# Mutating a helical minibinder against a Campylobacterales M22 glycoprotease

The starting design is a 70-residue, three-helix minibinder set against a mostly helical face of peptidase M22 glycoprotease from Campylobacterales. Every structure and outcome here is computed, and no binding has been measured.

Target, possibly a single domain: MHDALVIALSSPILIGIYKDGVLVEEIREDGMSSDVLAEIFESLLKRYTFRTFIYAKGPGSFMGIKVTYLFLKTLSITLKIPLLATDAFFFNQNSPIKAVGKLYFVKNRTTIELEPIESPELIAFSLPENIDLKKFDSDTLPYYGIDAVG

Starting design: MSSAEKTVKLLYDLFKKAKLSKKSRERFEEAVDGLYDLLKYIEENKIEDFDEKVEKITKELEEVFKEIDN

The predicted pose of the binder on its target:
């Protein structure tokens, strides 16, 4: 039994497959497209039996987050497995995340706020080598961080 | 094939030909049609009431799939 983690917060999309919490396959796809997820998971479902789906719920690309949530949530219902999530800061070493203009999301302890940052040093999102399912929860609705229209 | 069509096809393939009542099969098909529409609207990057619409679709699918277990 395996777990799948999807990080679709920016390009490239990262998908990690984990066995007993250890990363065993990485998929890296340029661009943001639901075409990519359906094709990838059609292949993955032929090769693995999944126990859990996990995704990064934001902040990040609105389209990427919405498409990923909708895809994984409907797939999880069909397969009768749970979907889990955590915020984006788990995957970039708690580095700031671009919002609009010079504003960035920053996480201080448990609070995510917008701060203006000039020329920030950013860390790209990455797949953990190991996961612990206790770090994720069932609060899986997309997080936008600001009042996103639509 | 569009991304929405690929997603719908994947769900139908996974669903397989389970023996459902006519009513439950129609509910599945309606929910999947709604999912198709929502995926198309996301590409426009301006969808109102996204959380509400997704909750409606996912609840319908959950109810259909509970019936299959019985």
């Amino acid at each position: 039994m395996h777990d799948a983690l999807v990080i679709a917060l920016s390009s490239p999309i990262l998908i990690g497959i984990y066995k007993d919490g250890v990363l065993v396959e990485e998929i890296r796809e340029d661009g943001m497209s639901s075409d990519v997820l359906a094709e990838i998971f059609e292949s993955l479902l032929k090769r693995y039996t999944f126990r859990t789906f996990i995704y990064a719920k934001g902040p990040g690309s609105f389209m990427g987050i919405k498409v990923t949530y909708l895809f994984l949530k409907t797939l999880s219902i069909t397969l009768k497995i749970p979907l889990l999530a955590t915020d984006a800061f788990f995957f970039n070493q708690n580095s700031p995340i671009k919002a609009v203009g010079k504003l960035y999301f920053v996480k201080n302890r448990t609070t995510i706020e917008l701060e203006p940052i000039e020329s920030p040093e950013l860390i790209a999102f990455s797949l953990p080598e190991n996961i612990d399912l206790k770090k994720f929860d069932s609060d899986t609705l997309p997080y936008y961080g600001i009042d996103a229209v639509g | 094939m569009s991304s929405a069509e690929k997603t719908v096809k994947l769900l139908y393939d996974l669903f397989k030909k389970a023996k459902l009542s006519k009513k439950s099969r129609e509910r599945f098909e309606e929910a999947v049609d709604g999912l198709y529409d929502l995926l198309k609207y996301i590409e426009e990057n301006k969808i109102e009431d996204f959380d509400e619409k997704v909750e409606k679709i996912t609840k319908e699918l959950e109810e259909v799939f509970k019936e299959i277990d019985n």

Binder helix 1 lays Thr7, Leu10, Leu11 and Leu14 along a largely nonpolar strip that includes target Phe71, Thr74, Leu75 and Thr78. Helix 2 covers target Met63, Val67 and Leu70, and helix 3 runs from target Lys66 to Lys80. Salt bridges join binder Lys6 to target Glu39 and binder Asp69 to target Lys80. Each design mutates the best binder so far, called the reference.

1. Phe15 to Gln with Val54 to Ala is disfavored by the calculation. Phe15 has no steady target contact in the reference, while Val54 rests on target Tyr69 and Leu70. The variant has no reliable pose, so neither mutation can be singled out.

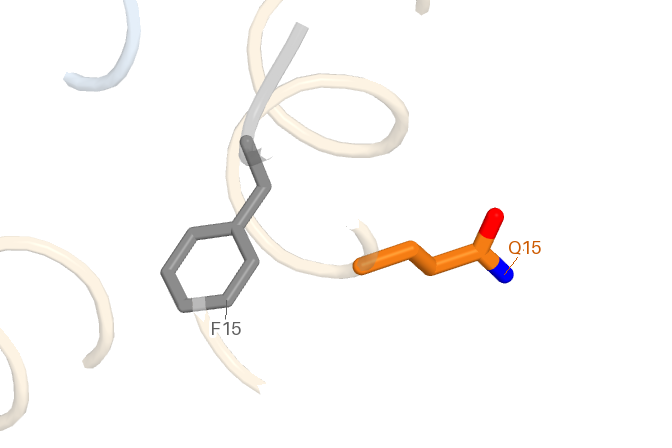
Phe15 to Gln, overlaid on the earlier pose, with the old side chain gray, the new one orange, and no target residue (blue in these close-ups) near enough to draw. In every panel, a dashed line is a polar contact in that particular model; the description keeps to bonds found in a majority of the models.

2. Asp51 to Ala with Asp69 to Glu badly underperforms in silico. Asp51 has no steady partner, and Glu keeps the charge with which Asp69 pairs with target Lys80. The variant cannot be placed with confidence, and the old contacts do not explain why.

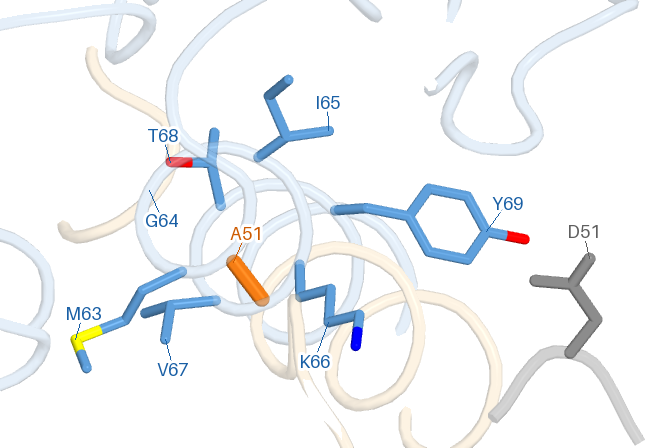
Asp51 to Ala, overlaid on the earlier pose, beside target Met63 through Tyr69.

3. Ile47 to Val is predicted to boost binding and becomes the reference. This loop residue only grazes target Lys66 and Gly150, and the shorter Val has no steady contact. The benefit may be indirect: binder Lys9 gains a salt bridge to target Glu42, although binder Glu43 also approaches the like-charged target Asp35.

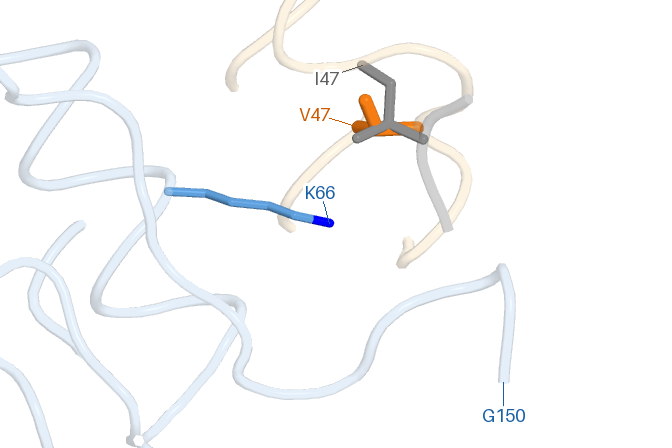
Ile47 to Val, with target Lys66 and Gly150.

4. Asp69 to Tyr leaves the modelled interaction about the same, and the reference stands. This helix 3 position still packs on target Lys80, but trades the salt bridge for a hydrogen bond to the backbone of target Thr78. The charge pair appears replaceable.

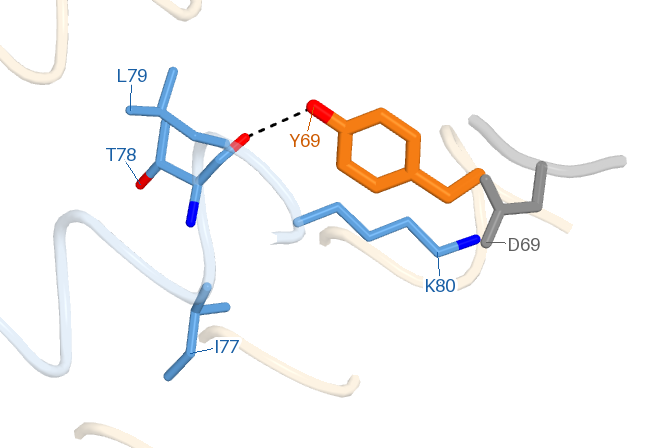
Asp69 to Tyr, with target Ile77 through Lys80.

5. With Glu62 to Tyr, the modelled interaction gets much weaker. Glu62, on helix 3, pairs with target Lys73 and packs on target Ile77, whereas Tyr finds no steady partner. Binder Leu11 and Leu61 also lose target Leu75 and Thr74, respectively, suggesting that the bulky ring disturbs how the binder sits.

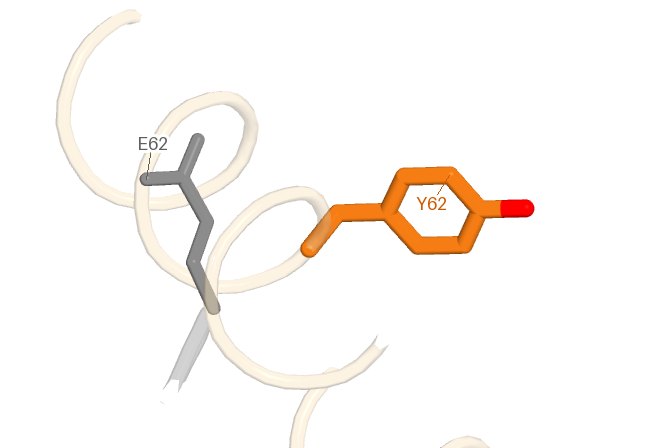
Glu62 to Tyr, with the old binder overlaid on the new pose and no target residue within drawing range.

6. Leu10 to Phe with Leu61 to Arg is computed to be strongly unfavorable. Phe10 keeps target Glu42 and Phe71 and adds Ala38, Phe41, Leu45 and Leu75, while Arg61 leaves target Thr74 and Ile77 for Leu70. The pose shifts. Either ring bulk or a charge on nonpolar surface could be responsible, and the extra contacts do not compensate.

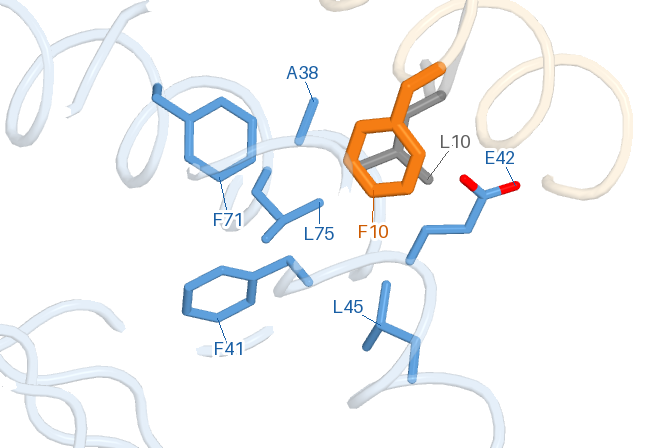
Leu10 to Phe, with target Ala38, Phe41, Glu42, Leu45, Phe71 and Leu75.

7. Leu11 to Met makes no real difference in silico and is not kept. Met, also nonpolar, holds target Thr74 but lets go of Leu75. The salt bridges from binder Lys9 and Glu62 vanish too, so neither looks essential.

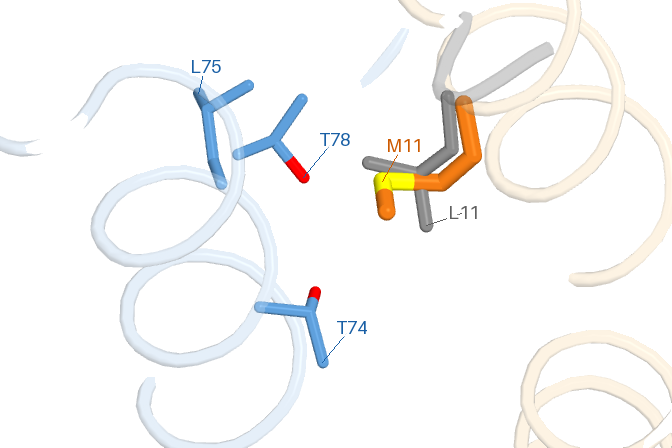
Leu11 to Met, with target Thr74, Leu75 and Thr78.

8. Leu11 to Gln with Asp51 to Lys is predicted to diminish binding sharply. No dependable pose emerges. Gln puts a polar amide where Leu packs on target Thr74 and Leu75, and Lys reverses a charge that just brushes target Pro142 and Tyr144. Either could be costly.

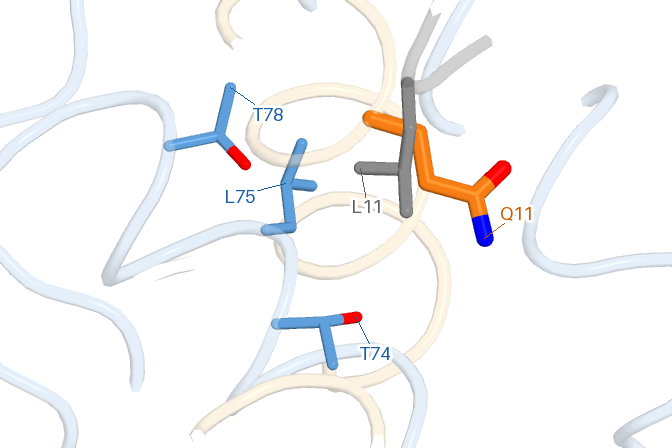
Leu11 to Gln, overlaid on the earlier pose, with target Thr74, Leu75 and Thr78.

9. Thr58 to Ser with Phe65 to Gln is favored by the calculation, giving a new reference. Position 58 gives up packing on target Lys73 and Ile77. Position 65 leaves target Ile77, Thr78 and Lys80, and its new amide hydrogen-bonds to target Lys73. The pose shifts, with binder Phe28 settling on target Thr74 and Ile77. That reseating may be the benefit, but the credit belongs to the pair.

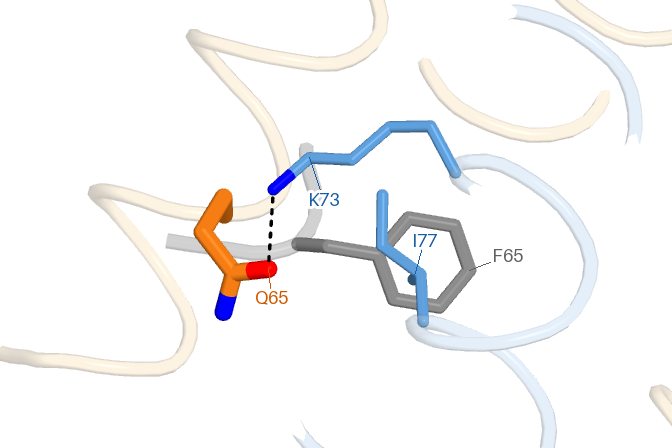
Phe65 to Gln, with the old binder overlaid on the new pose, beside target Lys73 and Ile77.

10. Ala18 to Tyr with Asp51 to Glu underperforms in silico. In the loop, Tyr18 turns a glancing contact with target Thr78 into packing on Thr78 and Lys80. Asp51 now packs on target Phe62 and pairs with Lys66, and Glu keeps both contacts. These changes do not account for the decline.

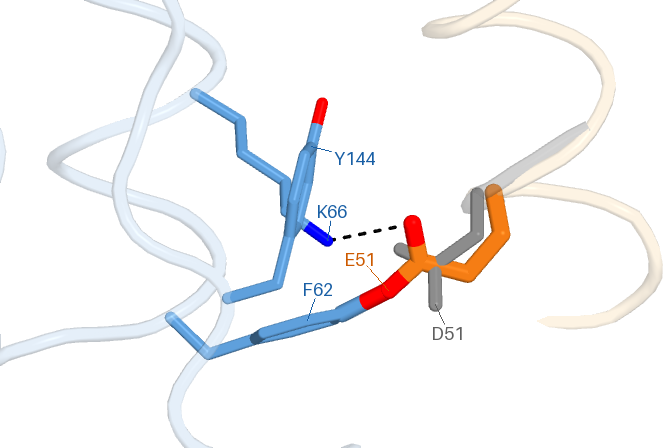
Asp51 to Glu, with target Phe62, Lys66 and Tyr144.

11. Ser3 to Asp with Val47 to Pro is heavily disfavored by the calculation. The pose becomes uncertain. Ser3 hydrogen-bonds to the backbone of target Asp35, where a second carboxylate could be repelled. Val47 only skims target Met63, but Pro could also distort the binder's loop.

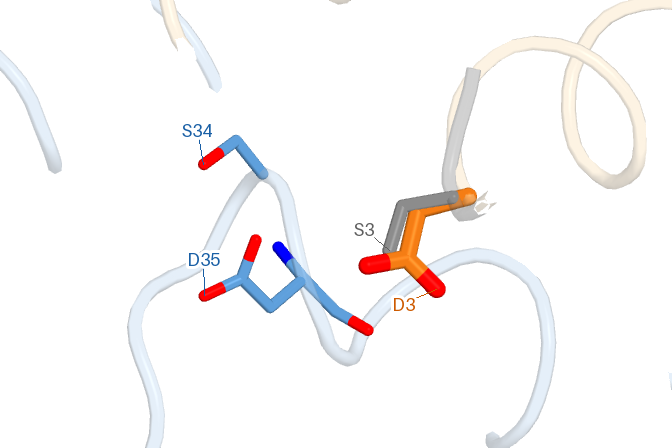
Ser3 to Asp, with target Ser34 and Asp35.

12. Asp51 to Glu alone is computed to be unfavorable. It again retains target Phe62 and the Lys66 salt bridge, adding packing on that lysine. This mutation could therefore account for design 10, and side-chain length seems to matter here even when charge is preserved.

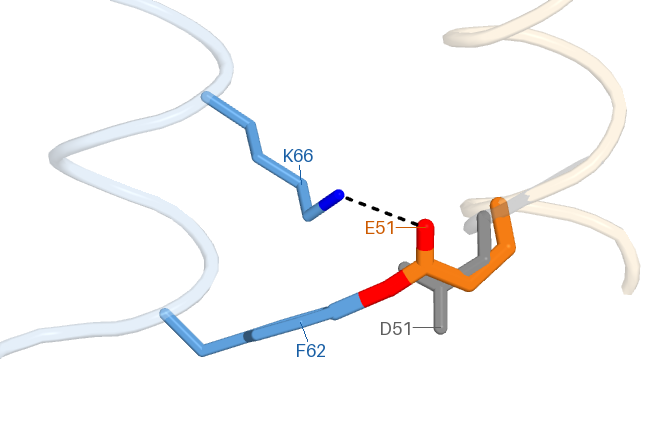
Asp51 to Glu, with target Phe62 and Lys66.

13. Glu62 to Ala is computed to be neutral and is not carried forward. In this pose Glu62 merely brushes target Tyr69 and Leu141, so Ala has little to lose. Design 5 may reflect the bulk of Tyr more than the missing acid, though its pose differed.

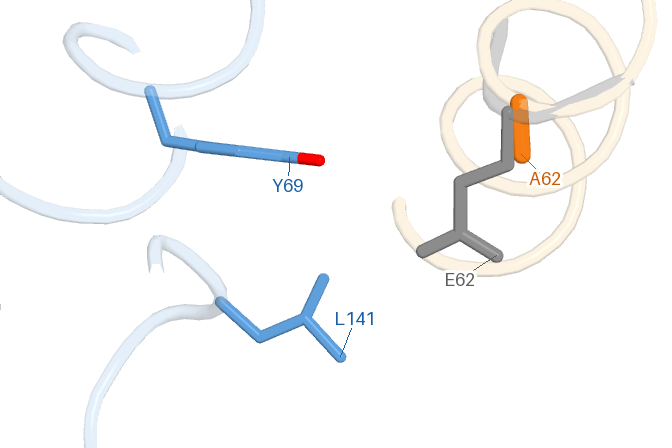
Glu62 to Ala, with target Tyr69 and Leu141.

14. Asp51 to Ser with Val64 to Ile greatly weakens the modelled interaction. The binder has no convincing placement. Ser removes the charge facing target Lys66, while Ile enlarges a side chain at the edge of target Ile77. Position 51 is a plausible cause, but is not isolated.

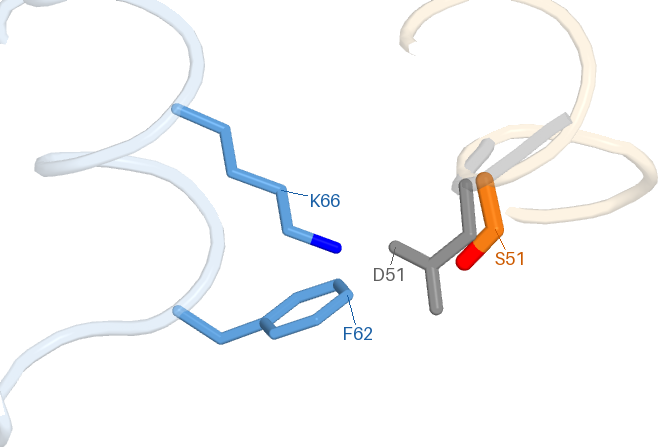
Asp51 to Ser, with target Phe62 and Lys66.

15. Ala18 to Tyr with Ser58 to Tyr falls far behind the reference in silico. Tyr18 packs on target Thr78, and Tyr58 on target Tyr69 and Leu141, all scarcely touched before. The rings may hinder close seating of the binder, though the contacts alone do not show that.

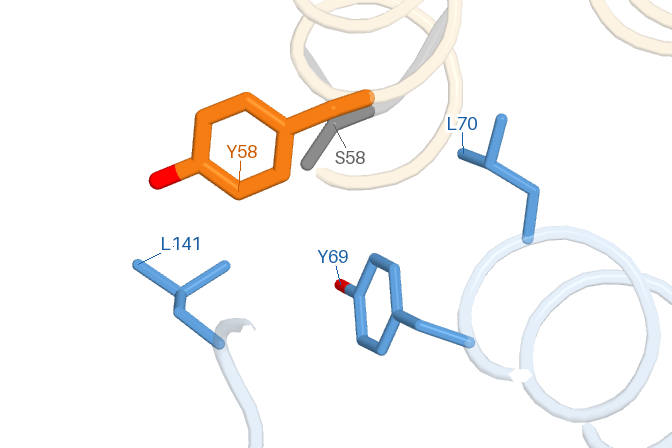
Ser58 to Tyr, with target Tyr69, Leu70 and Leu141.

16. Ser3 to Asn with Asp51 to Val is predicted to diminish binding severely. No trustworthy pose results. Asn is larger than the Ser that fits against target Asp35, and Val cannot pair with target Lys66. Their effects cannot be separated.

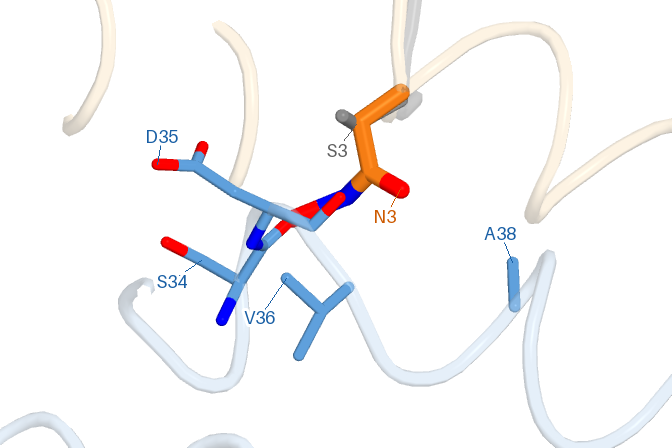
Ser3 to Asn, with target Ser34, Asp35, Val36 and Ala38.

17. Phe15 to Ala with Val54 to Ala outperforms the reference by a wide margin in silico and replaces it. Position 15 still only grazes target Thr78, and Ala54 keeps target Lys66 but releases Leu70. Binder Ala18 and Val64 now pack on target Thr78 and Ile77, respectively, and binder Glu55 takes over the Lys66 salt bridge from Asp51. Less bulk may allow a closer fit. Design 1 also carried Ala54, so the different residue at 15 or the intervening mutations presumably matter.

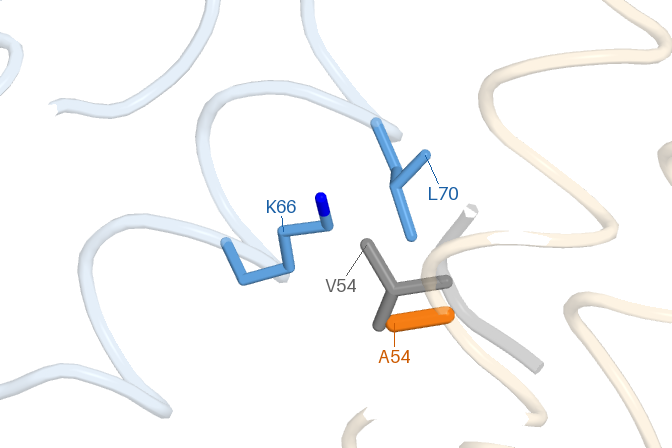
Val54 to Ala, with target Lys66 and Leu70.

18. Thr7 to Ile with Tyr41 to Glu is disfavored by the calculation. Ile7 adds target Ala38 to its contact with Phe71, while position 41 has no steady contact either way. Binder Leu10 loses target Glu42, and binder Glu43 nears target Asp35. Crowding or repulsion could contribute.

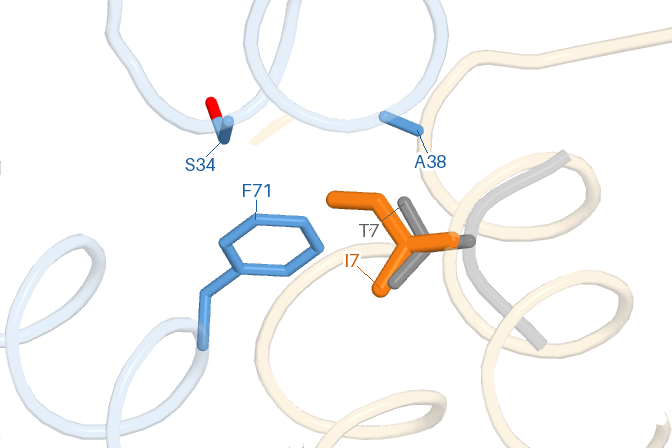
Thr7 to Ile, with target Ser34, Ala38 and Phe71.

Design 17 is the best overall, with a confidently modelled interface and predicted binding far stronger than the start. It carries Phe15 to Ala, Ile47 to Val, Val54 to Ala, Thr58 to Ser and Phe65 to Gln.

Final design: MSSAEKTVKLLYDLAKKAKLSKKSRERFEEAVDGLYDLLKYIEENKVEDFDEKAEKISKELEEVQKEIDN

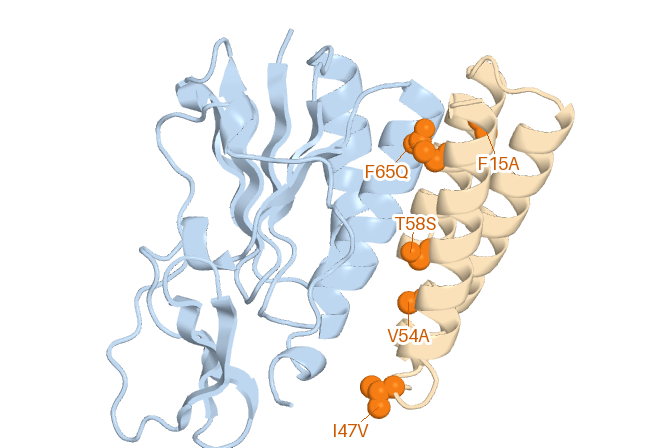
The final complex, with the target pale blue, the binder pale orange and side chains that differ from the start as orange spheres.

The predictions favor a nonpolar center over target Leu70, Phe71, Thr74, Ile77 and Thr78, supplied by binder Leu10, Leu11, Leu14, Phe28, Leu35, Ile57, Leu61 and Val64, with Met tolerated at 11. Binder Phe50 covers target Phe62, Met63, Lys66 and Val67. Around this center, the favored design uses polar partners: binder Ser3 for target Ser34 and Asp35, Lys6 for target Glu39, Glu55 for target Lys66, and Gln65 for target Lys73.

The calculations also favor small side chains at binder positions 15, 54 and 58, although these arrived in paired mutations, and Val over Ile at 47. Asp51 is best retained, since every design replacing it underperforms, though only Glu is tested alone. Tyr at 62 is to be avoided. With less certainty, so are larger side chains at 3, 7, 10, 18 and 58, polar or charged ones at 11 and 61, and Pro at 47. On this surface, the predictions reward trimming side chains more often than enlarging them to add contacts.